Researcher: The target is a RICIN domain-containing protein from Streptomyces mirabilis, possibly just one domain of it.

Target sequence: MMGLTATGTATASTEAVKSRAESPSIGLAAPTHSIKSMVTGRCLDDSSVYGLRTFPCNGLAYQKFTFWSGPYGTYLLQNQATKRCLYDSLRGGIQARPCTGSSNQHWYLITWARGGPYGLSNRNTSECIDNTWFGGVSVLQTLPCRAVKRQRFYLQ

The starting binder is a 66-residue minibinder: MDEKKEYEKYRKAKKYFKALAEILDEAQESGMSEKDYKKLQKEVYKAVLEVMKKYPKAYYLFKKMQ

The predicted pose of the binder on its target:
Amino acid sequence: MMGLTATGTATASTEAVKSRAESPSIGLAAPTHSIKSMVTGRCLDDSSVYGLRTFPCNGLAYQKFTFWSGPYGTYLLQNQATKRCLYDSLRGGIQARPCTGSSNQHWYLITWARGGPYGLSNRNTSECIDNTWFGGVSVLQTLPCRAVKRQRFYLQ
Amino acid sequence: MDEKKEYEKYRKAKKYFKALAEILDEAQESGMSEKDYKKLQKEVYKAVLEVMKKYPKAYYLFKKMQ
Repeated sequence: MMGLTATGTATASTEAVKSRAESPSIGLAAPTHSIKSMVTGRCLDDSSVYGLRTFPCNGLAYQKFTFWSGPYGTYLLQNQATKRCLYDSLRGGIQARPCTGSSNQHWYLITWARGGPYGLSNRNTSECIDNTWFGGVSVLQTLPCRAVKRQRFYLQ
Repeated sequence: MDEKKEYEKYRKAKKYFKALAEILDEAQESGMSEKDYKKLQKEVYKAVLEVMKKYPKAYYLFKKMQ
């Protein structure tokens, strides 16, 4: 009865546009979410200028992450704007880097309550994303995983 | 700049931020009043600023965390 037509932007810069055969809907795309800190109310944001940070939630592509299925029940979390993936290492900490599929870019979702919010644990470092408010500044880092609000995020 | 030296500075700053976050966790778990918690948080903030001054490479941490 009611037809919904999704019209994409004709100016998308893809190299494979003309070679693509028309195909039926092949299923749902990997979900895309903002990742909002429970404590600060800020969103993870991958800025082309400043790199990965928390920033006031604004609904823009720099704050949207596609959750691609990875091995062992993990996800790769690719930023919609920069195309970089969330990455953690003990040497450099949390950042956004070109997606390579390394275990540094594999994230487990941890649930402490029904329906979220979620913790995000790195498969390589075993640490969790942490956004602490210190009363005048927040710090985004990974720390040993704990059941604390500073390590909880809403997926919206 | 010596990458090993910068890595050690980052690690030290991270340890300080972890300890400061845990102080705030314990205050909340103890049932501290909101007024007293805000006072503690203000002192913790001063400590965070001192860590940023002591570790110049922490500028990256500070910018990433704004």

Where does it sit?

Modeller: On several strands and their adjoining loops. Binder L20, A21, L24, V44 and V48 surround the target's F134. Binder K14 forms a salt bridge with target E127, while binder D25 pairs with target R146 and R150. All structures and effects here are predictions, with no measurements behind them. Each mutant is compared with the reference, the best design so far.

Researcher: Is E22V/Y45F predicted to be the better binder?

Modeller: No, predicted much worse. Binder position 22 loses an acid near target R146 and R150, and position 45, in helix 2, loses its hydroxyl while staying against the F134 loop. The binder shifts, and its K18 replaces K14 as the partner of target E127. Either change could be responsible.

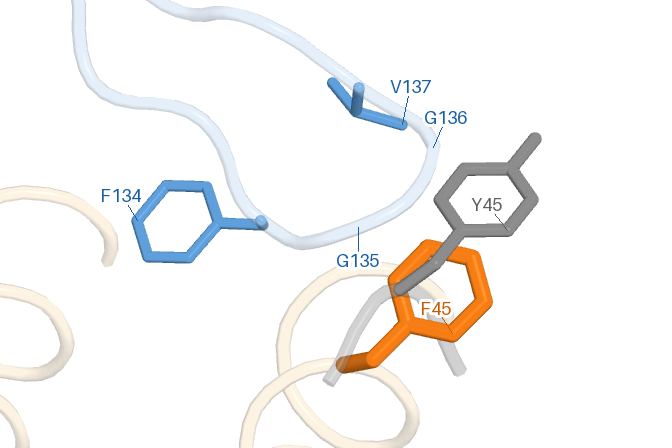
Y45F beside target F134 to V137, with the old side chain gray, the new one orange and target residues blue. The close-ups each come from a single predicted structure, whose polar contacts are dashed; some don't hold up in repeat predictions, and the text doesn't count them.

Researcher: Should I prioritize Y10W/D25N/K63M?

Modeller: No, predicted binding falls sharply, and no reliable placement emerges. Y10W enlarges a ring lying against target R91, D25N removes the charge facing target R146 and R150, and K63M alters a loop residue that only grazes target R53. The lost charge is one possible cause.

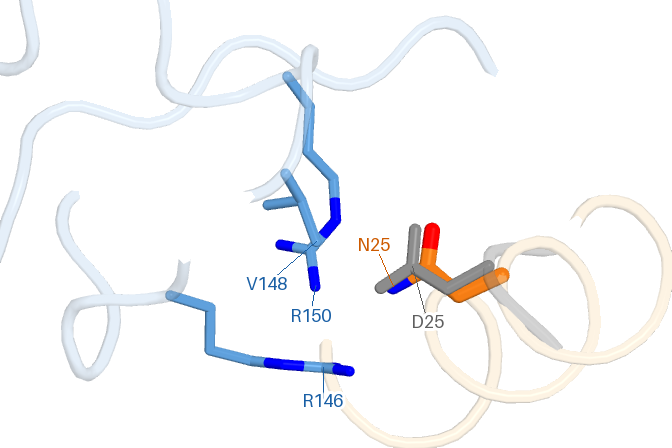
D25N, overlaid on the reference pose, with target R146, V148 and R150.

Researcher: Does A21Y/V48Y improve recognition?

Modeller: No, predicted recognition is far worse, with no dependable pose. Binder A21 fits against target T132, F134 and R150, and V48 also touches F134. Two tyrosines probably overfill that space.

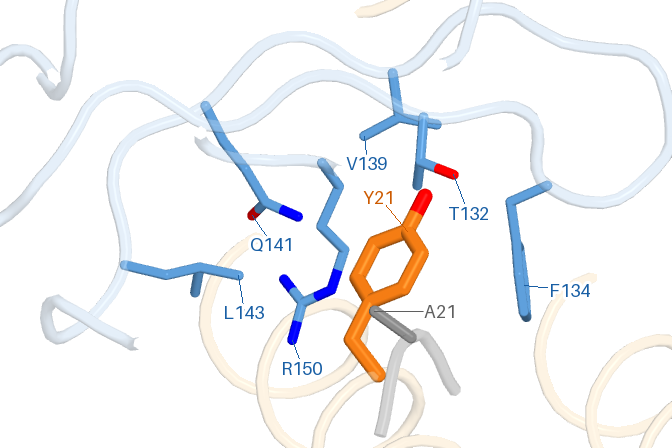
A21Y with nearby target residues, including T132, F134 and R150.

Researcher: Is D25N/M65R likely to make the binder stickier?

Modeller: No, it is predicted to be much less sticky. Binder N25 hydrogen-bonds to target R150 but cannot form salt bridges. Near the binder's tail, methionine's contact with target L140 gives way to an arginine brushing target R42. The pose moves, bringing binder R11 close to target R91. Both changes make the binder more positive, which may suit this arginine-rich site poorly.

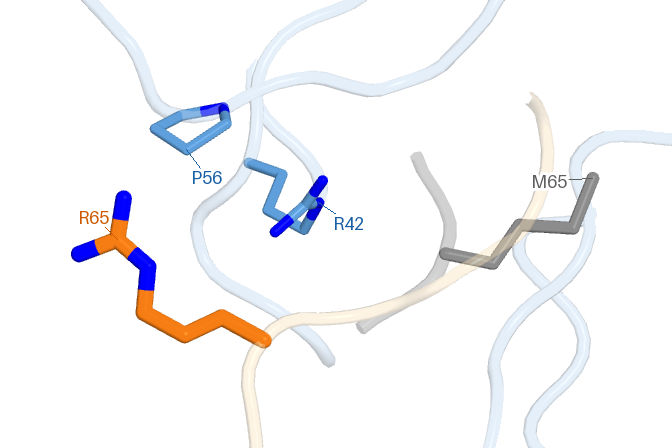
M65R near target R42 and P56, with the old binder overlaid on the new pose.

Researcher: Is K18R predicted to bind better?

Modeller: No, far worse, with no trustworthy pose. Binder K18 rests against target L143 and P144. Arginine keeps the charge, so I suspect its broader tip fits badly there.

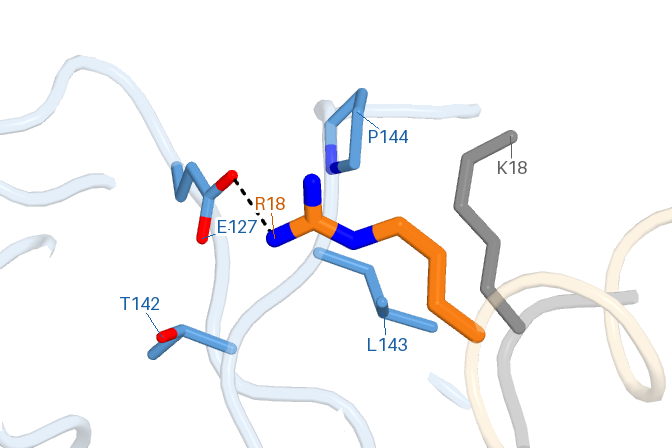
K18R with target E127, T142, L143 and P144.

Researcher: Does A21M/E29D/V48T deserve priority?

Modeller: No, predicted binding drops steeply and the placement becomes uncertain. Methionine adds bulk at the binder's snug position 21, and threonine puts a hydroxyl beside target F134. Binder E29 hardly reaches target R146, so shortening it seems a less likely cause.

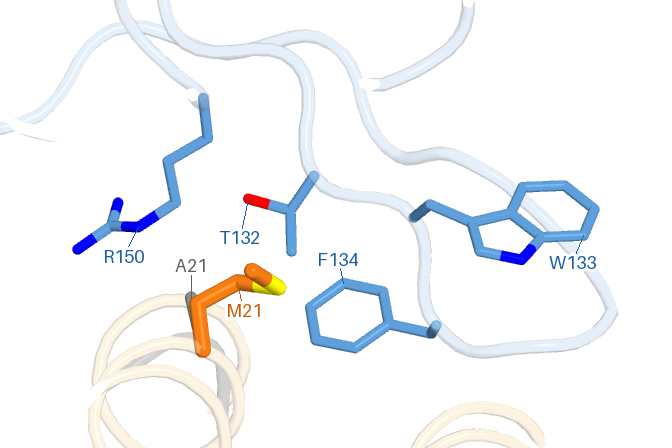
A21M, overlaid on the reference pose, with target T132, W133, F134 and R150.

Researcher: Does K4E/E22D/D25T confer improved recognition?

Modeller: Yes, predicted recognition improves, and this becomes the reference. In helix 1, E4 forms a salt bridge with target R91, where lysine had no steady contact. D22 pairs with target R146 and R150, which glutamate only skimmed. T25 gives up those bridges but hydrogen-bonds to R150 and packs against target V148. The acid effectively moves one helical turn, though no single change can take the credit.

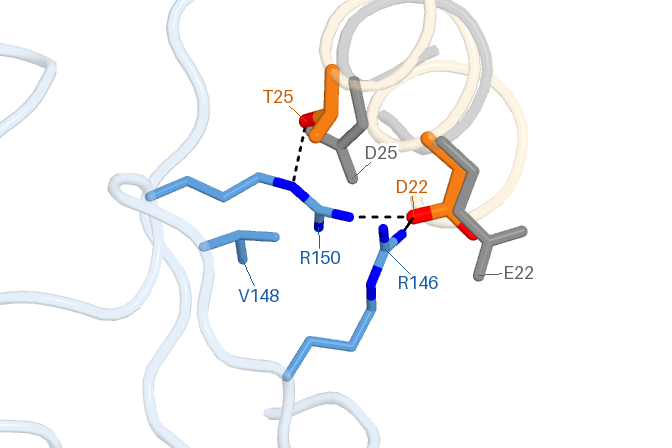
D25T and E22D with target R146, V148 and R150.

Researcher: Would E4A/L20F/A21L make it stickier?

Modeller: No, I expect it to be far less sticky, as no convincing pose remains. E4A removes the bridge to target R91, and the other two add bulk against target F134. Every larger residue at binder position 21 has so far fared badly, though always alongside other changes.

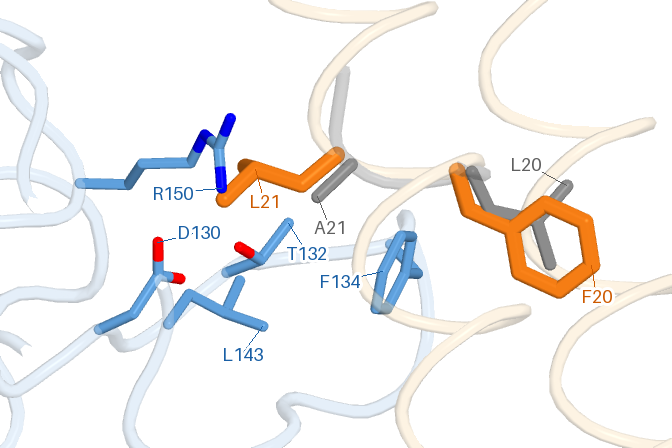
A21L and L20F, overlaid on the reference pose, near target T132, F134 and R150.

Researcher: Is K64R the better binder in the predictions?

Modeller: No, comparable, so the reference keeps K64. In the binder's tail, lysine lies against target Y50. Arginine instead hydrogen-bonds to the backbone of target I94, and its own backbone bonds to that of target R53. The exchange appears to be even.

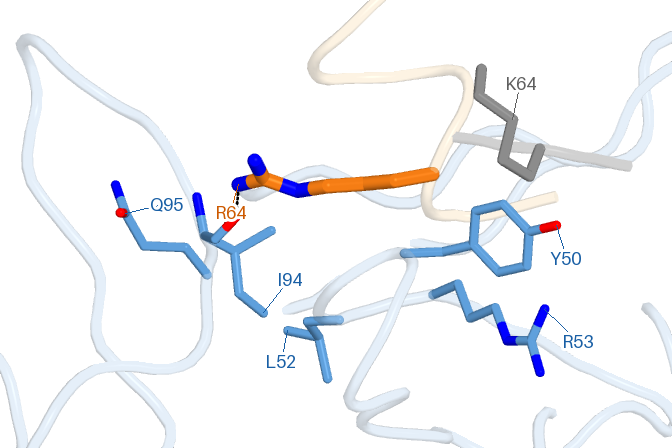
K64R near target Y50, R53 and I94, with the old binder overlaid on the new pose.

Researcher: Should I prioritize K9Q/L61H?

Modeller: Yes, predicted binding rises, and both carry forward. Binder position 9 has no steady target contact before or after. H61, in helix 3, just reaches target G92 and L140, where leucine had no lasting contact. Binder Y45 loses its contact with target F134. These small differences don't explain the gain.

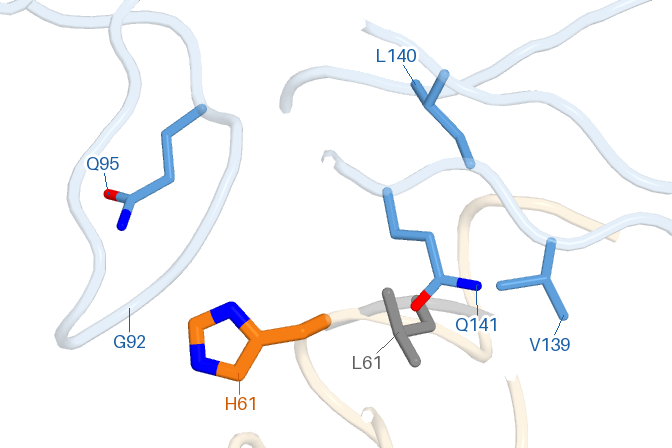
L61H with nearby target residues, including G92 and L140.

Researcher: Does Y10H/E26A/Q41E improve recognition?

Modeller: No, predicted recognition is about the same, and the reference stands. Binder Y10 covers target R91 to G93; histidine still touches G92 and hydrogen-bonds to the backbone of R91. Binder position 26 stays clear of the target, while E41 keeps contact with target G135 but loses F134.

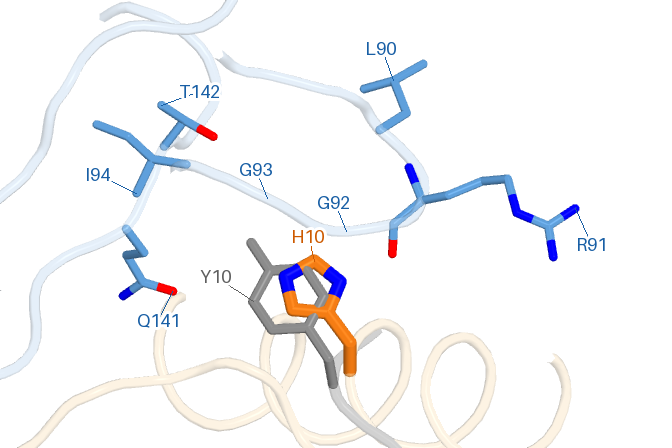
Y10H with nearby target residues, including R91, G92 and G93.

Researcher: Is Y10V likely to make the binder stickier?

Modeller: No, likely unchanged, so Y10 stays. Valine only grazes target G92, while binder Y7 gains a hydrogen bond to target R97, perhaps compensating. A ring at position 10 seems dispensable.

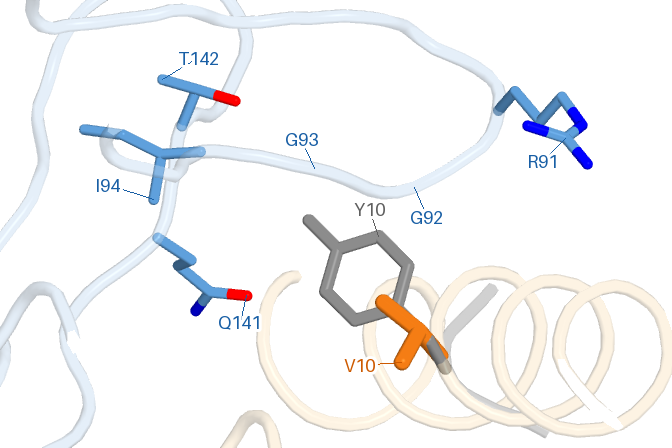
Y10V with nearby target residues, including R91, G92 and G93.

Researcher: Is Y7W/E29P/Y45R predicted to bind better?

Modeller: No, much worse. Binder W7 makes only faint contact with target R91 and G92, where tyrosine packed. P29 loses slight contacts with target R146 and V148 and may disturb helix 1. Binder R45 trades tyrosine's packing on target G136 and V137 for contact with F134 and a hydrogen bond to the backbone of G135. Any of these could contribute.

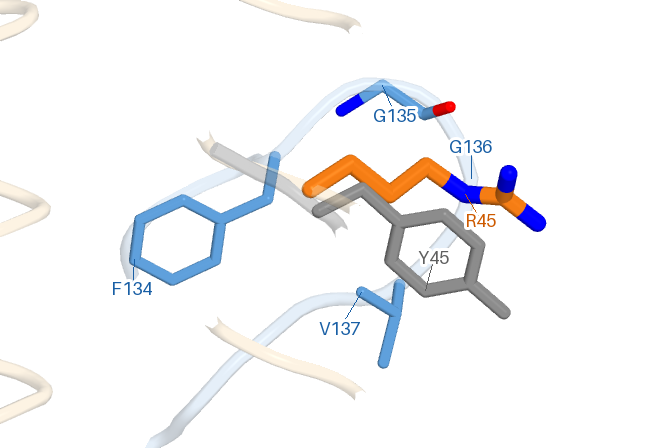
Y45R with target F134 to V137.

Researcher: Should Y10E/D22G be a priority?

Modeller: No, predicted binding falls a long way. Neither new residue holds a target contact, the binder shifts, and its K14 again yields target E127 to K18. Since valine is tolerated at position 10, I suspect D22G, which removes the bridges to target R146 and R150 and may loosen the helix. The glutamate could also hurt.

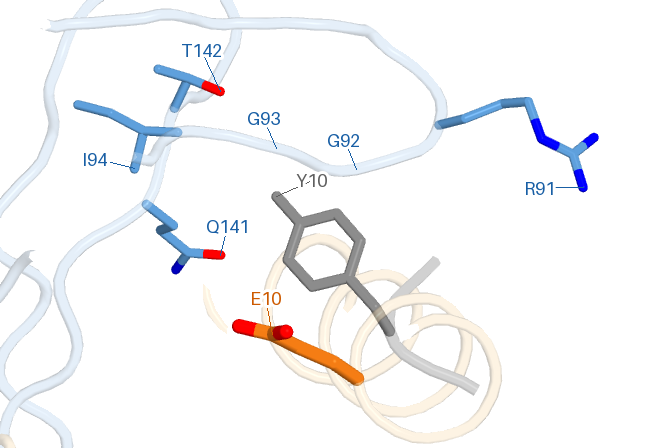
Y10E with nearby target residues, including R91, G92 and G93.

Researcher: Does K14Y confer improved recognition?

Modeller: No, predicted recognition is far worse, with no credible pose. Binder K14 pairs with target E127, hydrogen-bonds to the backbone of T142 and lies against L143. Tyrosine lacks the charge and flexibility that probably let lysine do all three.

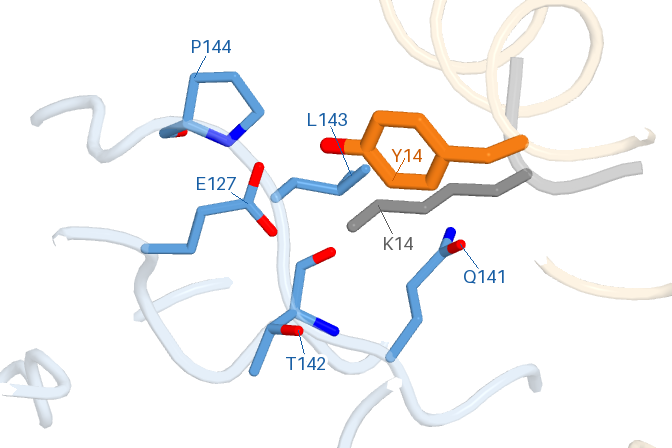
K14Y with nearby target residues, including E127, T142 and L143.

Researcher: Is K63G likely to make the binder stickier?

Modeller: Yes, it is predicted to be stickier and becomes the reference. The lysine has no steady contact, while glycine lightly touches target L52, R53, T54 and L140. Binder F62 gains a backbone-to-backbone hydrogen bond with target L140 and packs on Q141, and binder H61 settles against target G92. Binder Q41 and M52 lose contact with target F134 and V137, respectively. Glycine's size and flexibility probably let the tail lie closer.

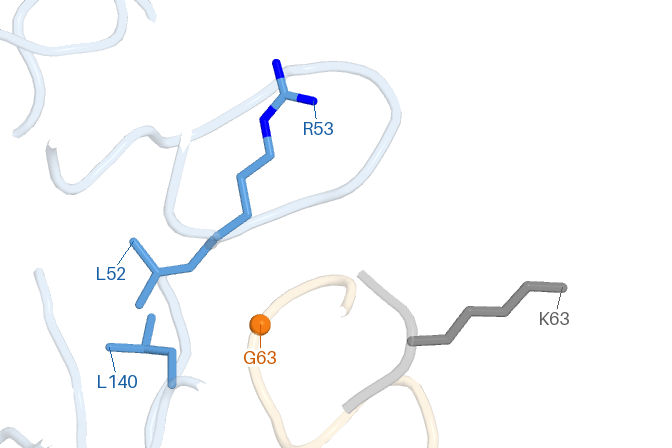
K63G near target L52, R53 and L140, with the old binder overlaid on the new pose.

Researcher: Which design is best overall?

Modeller: The one carrying K4E/K9Q/E22D/D25T/L61H/K63G. It is predicted to be far better than the start, with a confidently modelled interface.

Its sequence is: MDEEKEYEQYRKAKKYFKALADILTEAQESGMSEKDYKKLQKEVYKAVLEVMKKYPKAYYHFGKMQ

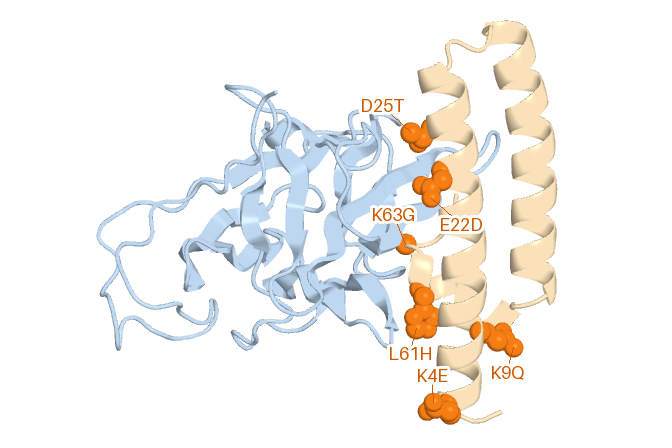
The final complex, with the target pale blue, the binder pale orange and side chains that differ from the start as orange spheres.

Researcher: What does this target want from a binder?

Modeller: The predictions favor a nonpolar pocket for target F134, built from binder L20, L24, V44, V48 and a small A21, with Y45 along the adjoining loop. They favor lysine at binder position 14 for target E127, and at 18 against target L143 and P144. The target's arginines appear to suit acids, with binder E4 facing R91 and D22 facing R150, supported by T25. Near the tail, binder G63 seems to help H61 and F62 meet target G92 and L140. Binder positions 10 and 64 tolerate some variation.

They argue against replacing K14 or K18 and, less firmly because those changes come in groups, against crowding the pocket or leaving target R150 without an acidic partner.